The target is thiol reductase thioredoxin from Ruoffia.

Target sequence: MTAEENVFLEIVQDFTELSPTEADELLSNEEGTIVFIGRPTCPYCRKFAPKLHKVSTEHKVQVNFVNSEHPDYTDELKDFREKYGVPTVPGILYADGNDVKVRCDSSMTEEEIASFVEAS

Starting nanobody, numbered sequentially along the chain: QVQLQESGGGLVQSGGSLRLSCAASRNISDLLSVGWYRQAPGNQRELVASIFKSDRIHYVDSVKGRFTISRDIAENTVYLQMNSLNPEDTAVYYCKGLLYEDGIVTVYWGKGTQVTVSS

Backbone model:
Amino acid sequence: MTAEENVFLEIVQDFTELSPTEADELLSNEEGTIVFIGRPTCPYCRKFAPKLHKVSTEHKVQVNFVNSEHPDYTDELKDFREKYGVPTVPGILYADGNDVKVRCDSSMTEEEIASFVEAS
Amino acid sequence: QVQLQESGGGLVQSGGSLRLSCAASRNISDLLSVGWYRQAPGNQRELVASIFKSDRIHYVDSVKGRFTISRDIAENTVYLQMNSLNPEDTAVYYCKGLLYEDGIVTVYWGKGTQVTVSS
């Protein structure tokens, strides 16, 4: 485990880790749900996670985390990513009350992330 | 606040059965999900089975056909019936509850119950 991977793991410890099935239940049923899907071995995820963490802290919003390389959830991850249209990681998903929005873009700024999850 | 208390663990011979119980301190129909996780020494805690408020049930592949999760709302208890046990099922079994209120997910864990399967 590299130092960069350990930093990612420390960041996501402040998030609420869910299984893909738990995240699916929450996104499908609870308006305002934020889910970040990513993995420590992905450089783009390591770029995105600190920005999301800062938004979470500054706007006092809870982020739920799904580990895209969790060994116990291979089929569940596939089903989750197909259902919500998550072709790459990092992915951020937001339930706005009507739909679940998805954006897979590690270059999002903190302002873009805050706008996407309707934090302000 | 939710408290979860596991019971029903113990020592059983390979091929045997055990039934685990997870008693909740509040109405389990208020929880988004209740699940069973297990952790063997030196391993990460892993999902076994979950039952959701929507009545959706999920099992991991390694326990399908052998384990059954159920709940009794009147008893505020979730059960895990474990059949055809083998030594690889040896672990501490934890109950996990998810509560969703006012935009916040809160995770509750029980203290665990030991299951040991002898050959």

All structures and binding outcomes here are computational predictions, and none was measured.

## Y100F

We began in the binder's CDR3 with Y100F, which was predicted to bind about as well as the starting design, our reference. Tyrosine had rested against the target's L26 and E30, and phenylalanine did the same. The hydroxyl therefore seemed dispensable in this setting, and the reference stayed as it was.

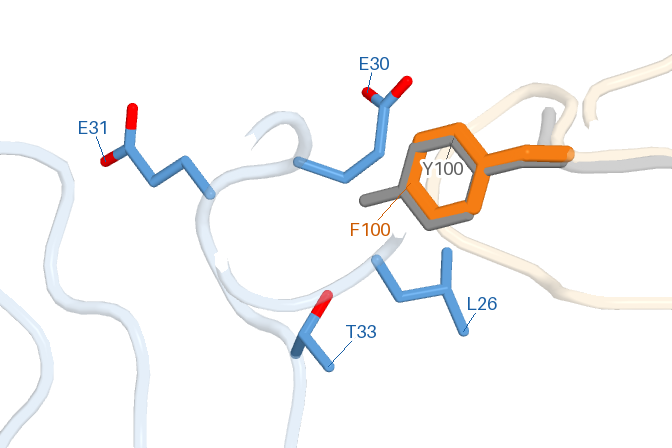
Y100F near target L26, E30, E31 and T33, with the old side chain in gray, the new one in orange and target residues in blue. These views use one predicted model apiece and draw its polar contacts as dashes; only those that persist from model to model count as bonds in the text.

## S33E

Next came S33E in CDR1, and this variant was predicted to bind worse. The binder's serine had only grazed the target's E22, and with glutamate there was no reliable model of the complex. A plausible cost was placing one negative charge beside another.

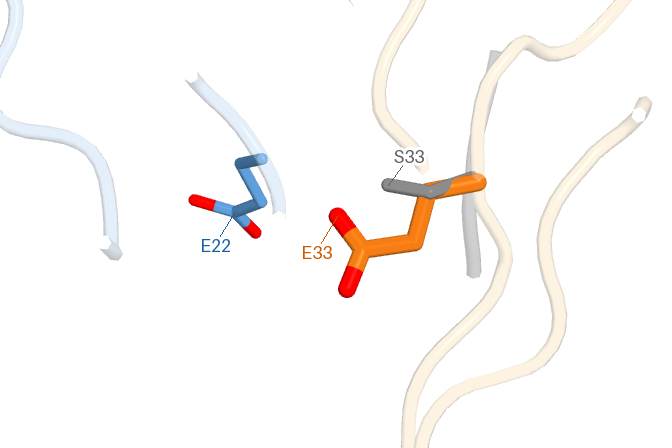
S33E beside target E22.

## S33D

With S33D, the binder was predicted to bind far worse. Aspartate also left the docking uncertain, so shortening the acid was no remedy. Both results suggested that the target's E22 tolerated a small neutral neighbor more readily than an acidic one, and serine stayed.

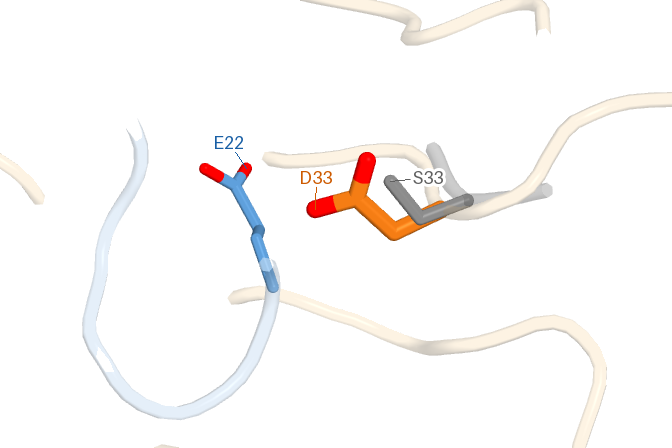
S33D beside target E22.

## R56Y

Moving to CDR2, R56Y was predicted to bind worse than the reference. The arginine had lain against the target's T21 and formed salt bridges with D24 and E25, all on one helix. Tyrosine offered bulk and a hydroxyl but no positive charge, which may explain why no dependable binding arrangement emerged.

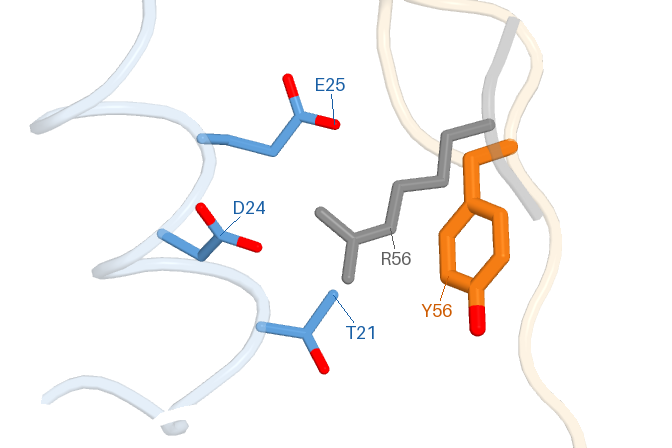
R56Y with target T21, D24 and E25.

## R56L

The R56L variant was predicted to bind far worse. Leucine could in principle mimic some of arginine's contact with the target's T21, but it had nothing to offer the carboxylates of D24 and E25. Again the binder could not be placed with confidence.

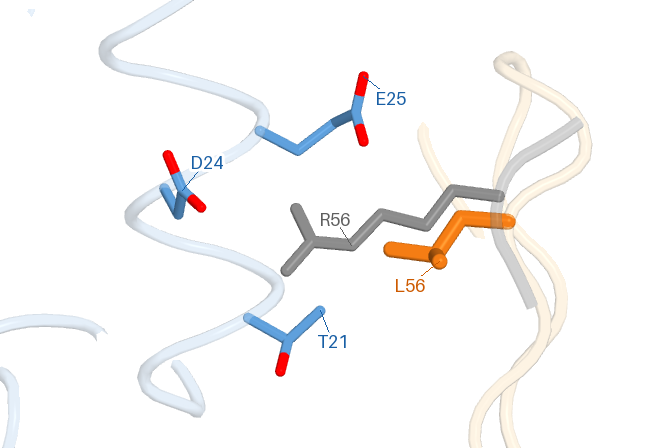
R56L with target T21, D24 and E25.

## V105R

Back in CDR3, V105R gave a design predicted to bind far worse. Valine had nestled against the target's L26 while its backbone hydrogen-bonded to Q62. The arginine variant had no trustworthy docked structure, so we could only infer that a long, charged side chain was a poor match for this hydrophobic contact.

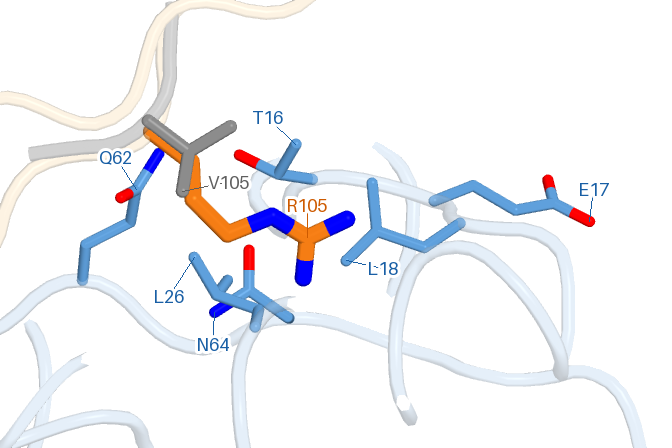
V105R, with the variant laid onto the reference pose, among target T16, E17, L18, L26, Q62 and N64.

## L98Q

L98Q, also in CDR3, was predicted to bind far worse. The binder's leucine had sat against the target's L18 and E22, and glutamine left the complex poorly defined. The two side chains are broadly similar in size, which pointed to polarity: an amide is costly to bury against a leucine without hydrogen-bond partners.

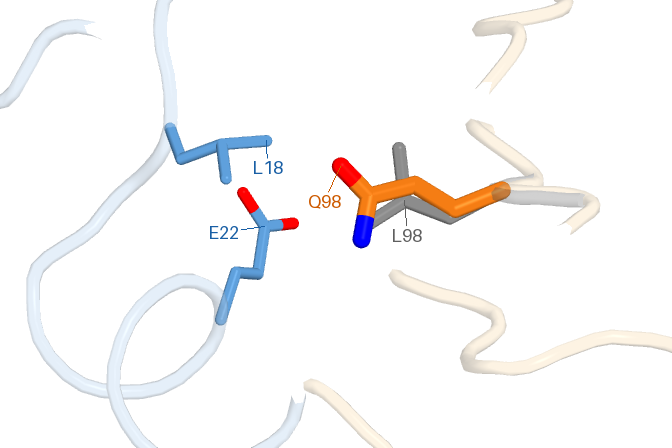
L98Q, with the variant laid onto the reference pose, near target L18 and E22.

## V105D

For V105D, the verdict was that the binder was predicted to bind far worse. Aspartate replaced the nonpolar surface that had met the target's L26, and no convincing pose remained. Charges of both signs had now fared badly here, consistent with a site suited to a compact hydrophobic residue.

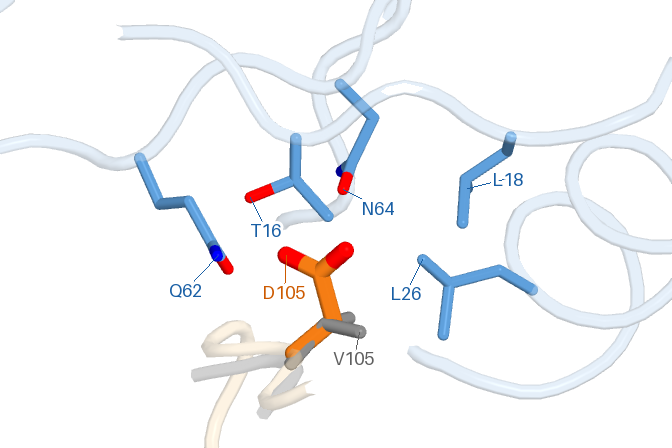
V105D, with the variant laid onto the reference pose, among target T16, L18, L26, Q62 and N64.

## R56H

With R56H, the design was predicted to bind far worse, and its position on the target was uncertain. Histidine is shorter than arginine and mostly uncharged at neutral pH. It probably lacked both the reach and the charge to engage the target's D24 and E25.

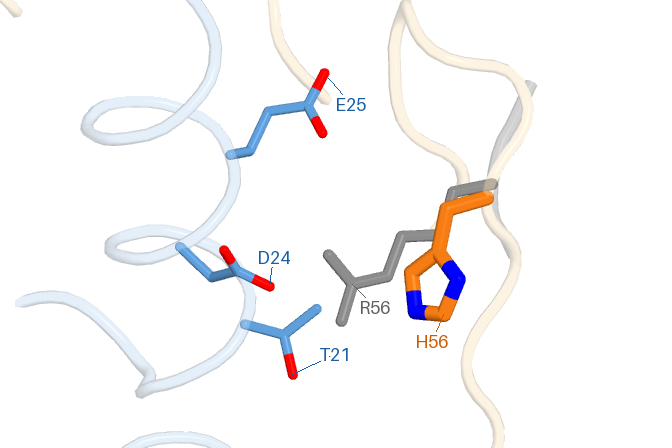
R56H with target T21, D24 and E25.

## Y100H

Y100H was predicted to bind much like the reference. Histidine preserved the contacts with the target's L26 and E30 and added a hydrogen bond to E30, which brought no evident gain. What the tolerated residues shared was a flat ring. The starting design remained our reference.

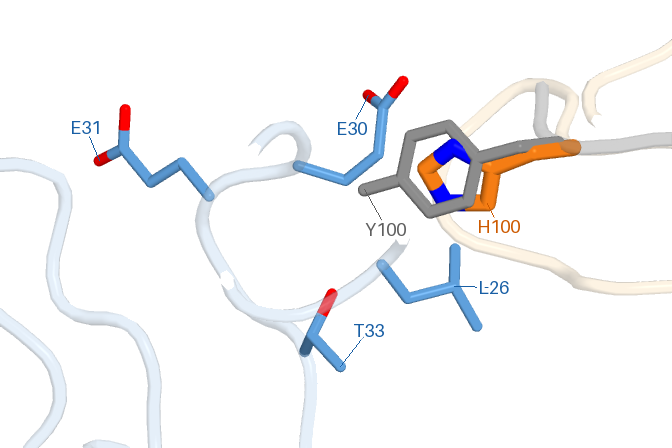
Y100H near target L26, E30, E31 and T33.

## G103R

The CDR3 change G103R was predicted to bind far better. Glycine had just brushed the target's Q62, and arginine made only glancing contact with E31, G32 and Q62. Such light contacts did not explain the size of the gain, although a positive charge near the acidic E31 could have helped. This variant became the reference.

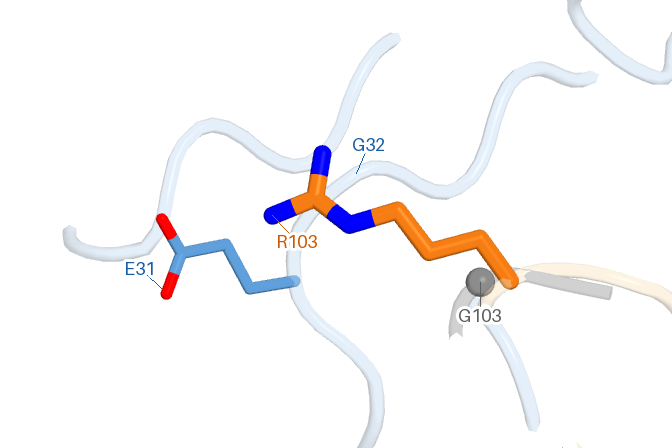
G103R near target E31 and G32.

## I104R

Added to that design, I104R was predicted to bind better still. Arginine leaned on the target's Q62 just as isoleucine had. Elsewhere, the binder's R56 gained packing against the target's E25, while the binder's L32 lost it. Extra positive charge may have suited this acidic target, though the contacts gave no clear cause. The reference now carried G103R+I104R.

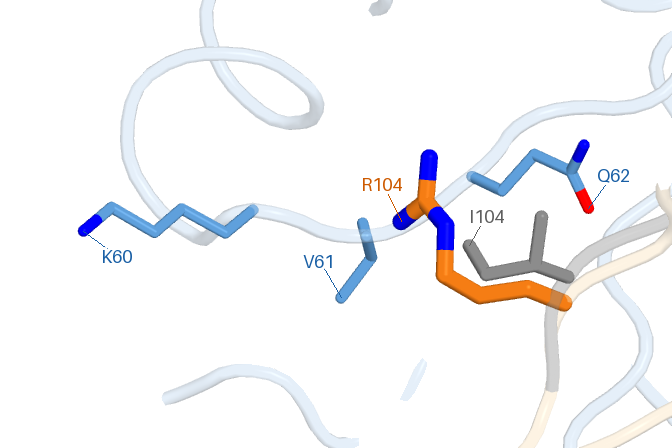
I104R near target K60, V61 and Q62.

## V105I

Against the new reference, V105I was predicted to bind far worse. Isoleucine kept both the contact with the target's L26 and the backbone hydrogen bond to Q62, although the binder's R56 no longer packed against E25. That hardly accounted for so large a drop. Perhaps the site had little room to spare, even for one additional carbon.

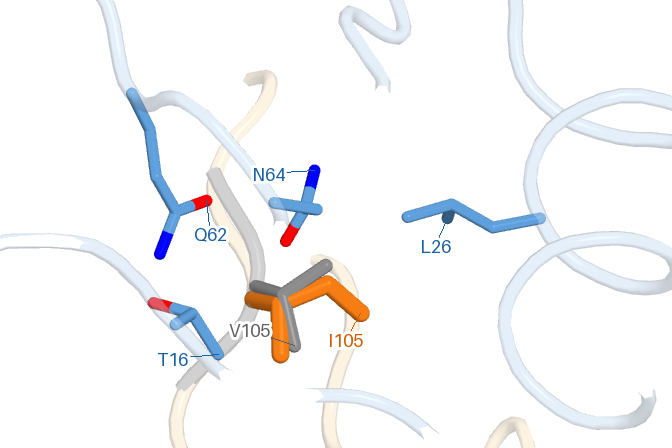
V105I among target T16, L26, Q62 and N64.

## H58Y

In CDR2, the H58Y variant was predicted to bind far worse. Histidine had touched the target's T21 and E76 and hydrogen-bonded to E76. With tyrosine, the binder found no well-supported placement. The larger ring may have crowded the site or held its hydrogen-bonding group in an unsuitable spot.

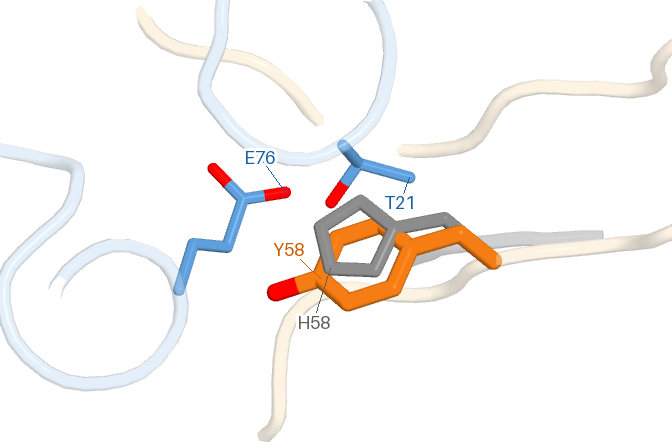
H58Y with target T21 and E76.

## H58L

H58L produced a design predicted to bind worse. Leucine still met the target's T21, but both the packing and the hydrogen bond with E76 disappeared. Together with the tyrosine result, this suggested that histidine supplied a useful combination of modest size and a well-placed polar group, so it stayed.

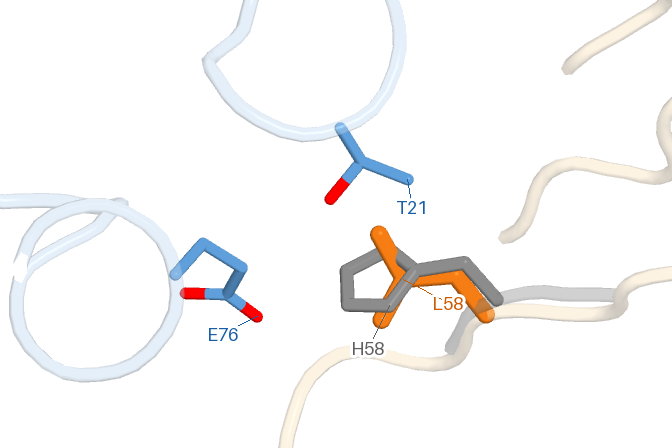
H58L with target T21 and E76.

## Y100K

Y100K was predicted to bind worse. In this reference, tyrosine contacted the target's L26 and E30 and hydrogen-bonded to the backbone of E31. Lysine stayed against E30 and formed a salt bridge with it, but gave up L26 and E31.

Elsewhere, the binder's L32 and E46 picked up contacts with the target's E30 and D72, respectively, and the binder's R56 lost its packing on E25. Since tyrosine, phenylalanine and histidine had all reached the target's L26, that ring contact seemed worth more than the new charge pair.

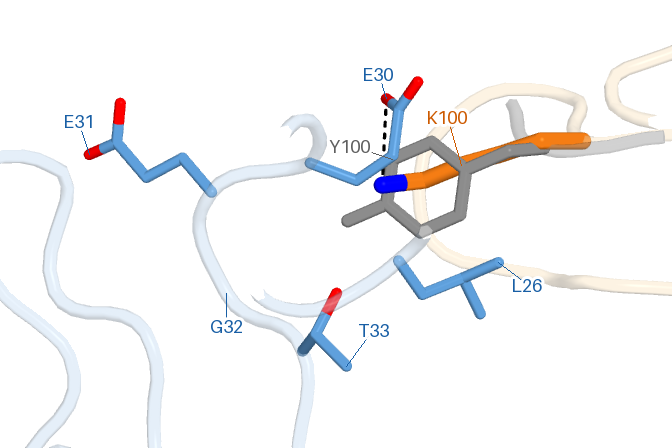
Y100K near target L26, E30, E31, G32 and T33.

## R103F

With R103F, the binder was predicted to bind far worse. In the current reference model, R103 formed a salt bridge with the target's E31, whereas phenylalanine merely lay against that residue. Packing on the target's E25 also passed from the binder's R56 back to its L32. With both glycine and phenylalanine trailing arginine, charge looked more important here than bulk, and R103 was retained.

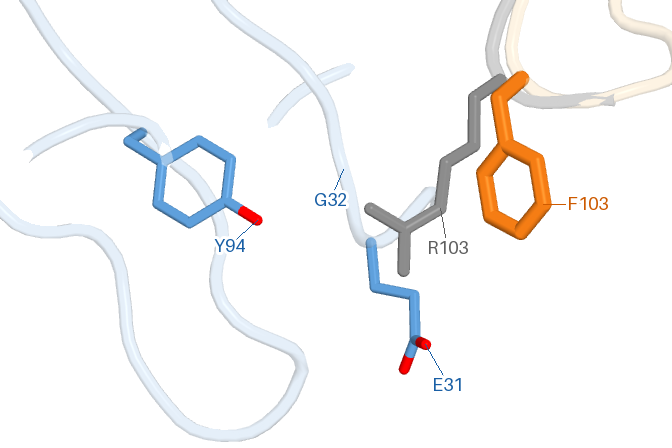
R103F near target E31, G32 and Y94.

## S54F

The CDR2 variant S54F was predicted to bind far worse. Serine had hydrogen-bonded to the target's E25, and phenylalanine yielded no credible complex. The change removed a donor and added a large nonpolar ring beside a carboxylate, and either could have been responsible.

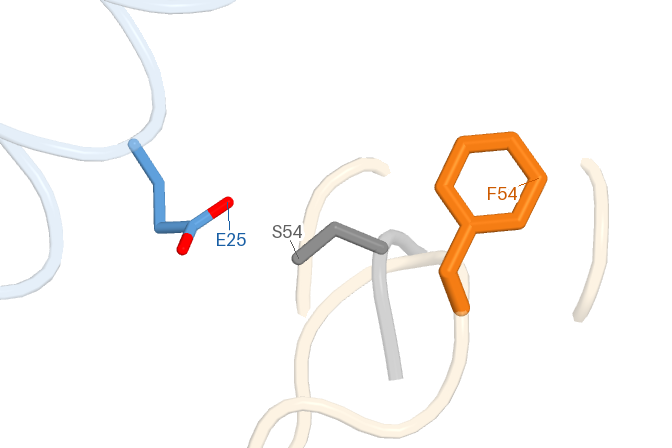
S54F, with the variant laid onto the reference pose, beside target E25.

## R56M

R56M left the design predicted to bind far worse. The salt bridges with the target's D24 and E25 vanished, along with the packing on E25, and the binder adopted a different pose in which methionine only skimmed the target's E10. Methionine is long and flexible like arginine, so the missing charge was the likeliest explanation, as with the other replacements here.

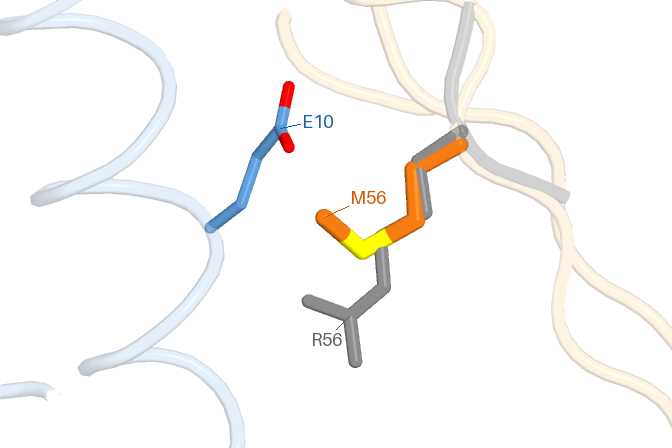
R56M near target E10, with the reference binder laid onto the variant's new pose.

## The design and its interface

The best design overall carried G103R+I104R. It was predicted to bind far better than the starting nanobody, and its interface was modelled with confidence.

Final sequence: QVQLQESGGGLVQSGGSLRLSCAASRNISDLLSVGWYRQAPGNQRELVASIFKSDRIHYVDSVKGRFTISRDIAENTVYLQMNSLNPEDTAVYYCKGLLYEDRRVTVYWGKGTQVTVSS

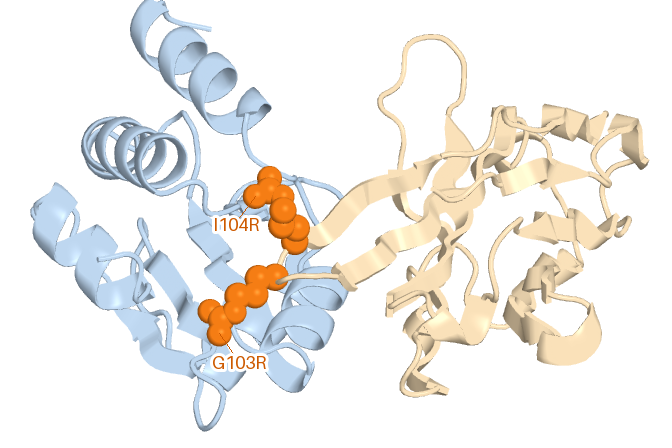
The whole final complex, with the target in pale blue, the binder in pale orange and the side chains that differ from the start as orange spheres.

So what did this target want? The predictions favored positive charge placed where it could reach acidic side chains: the binder's R56 against the target's D24 and E25, and its R103 against E31. Arginine was also preferred to isoleucine at binder position 104, beside the target's Q62, for less obvious reasons. Compact polar residues were favored at binder positions 54 and 58, where serine and histidine hydrogen-bonded to the target's E25 and E76.

Alongside these, the predictions favored well-fitted hydrophobic contacts: the binder's L98 against the target's L18, and both V105 and an aromatic ring at position 100 against the target's L26. The binder's Y37 and K96 engaged the target's E22, and its L32, L47 and F52 added packing, but these positions were never varied. Neither were the binder's E46 and D61, which sat near like charges on the target's D72 and D75.

The predictions argued against acids at binder position 33, neutral replacements for R56 or R103, a polar amide at 98, and large rings at 54 or 58. They also disfavored every departure from valine tried at 105, even isoleucine. Positive charge had its limits, as lysine at 100 and arginine at 105 showed: it was favored where it complemented the target's acids without displacing the contacts on the target's L26.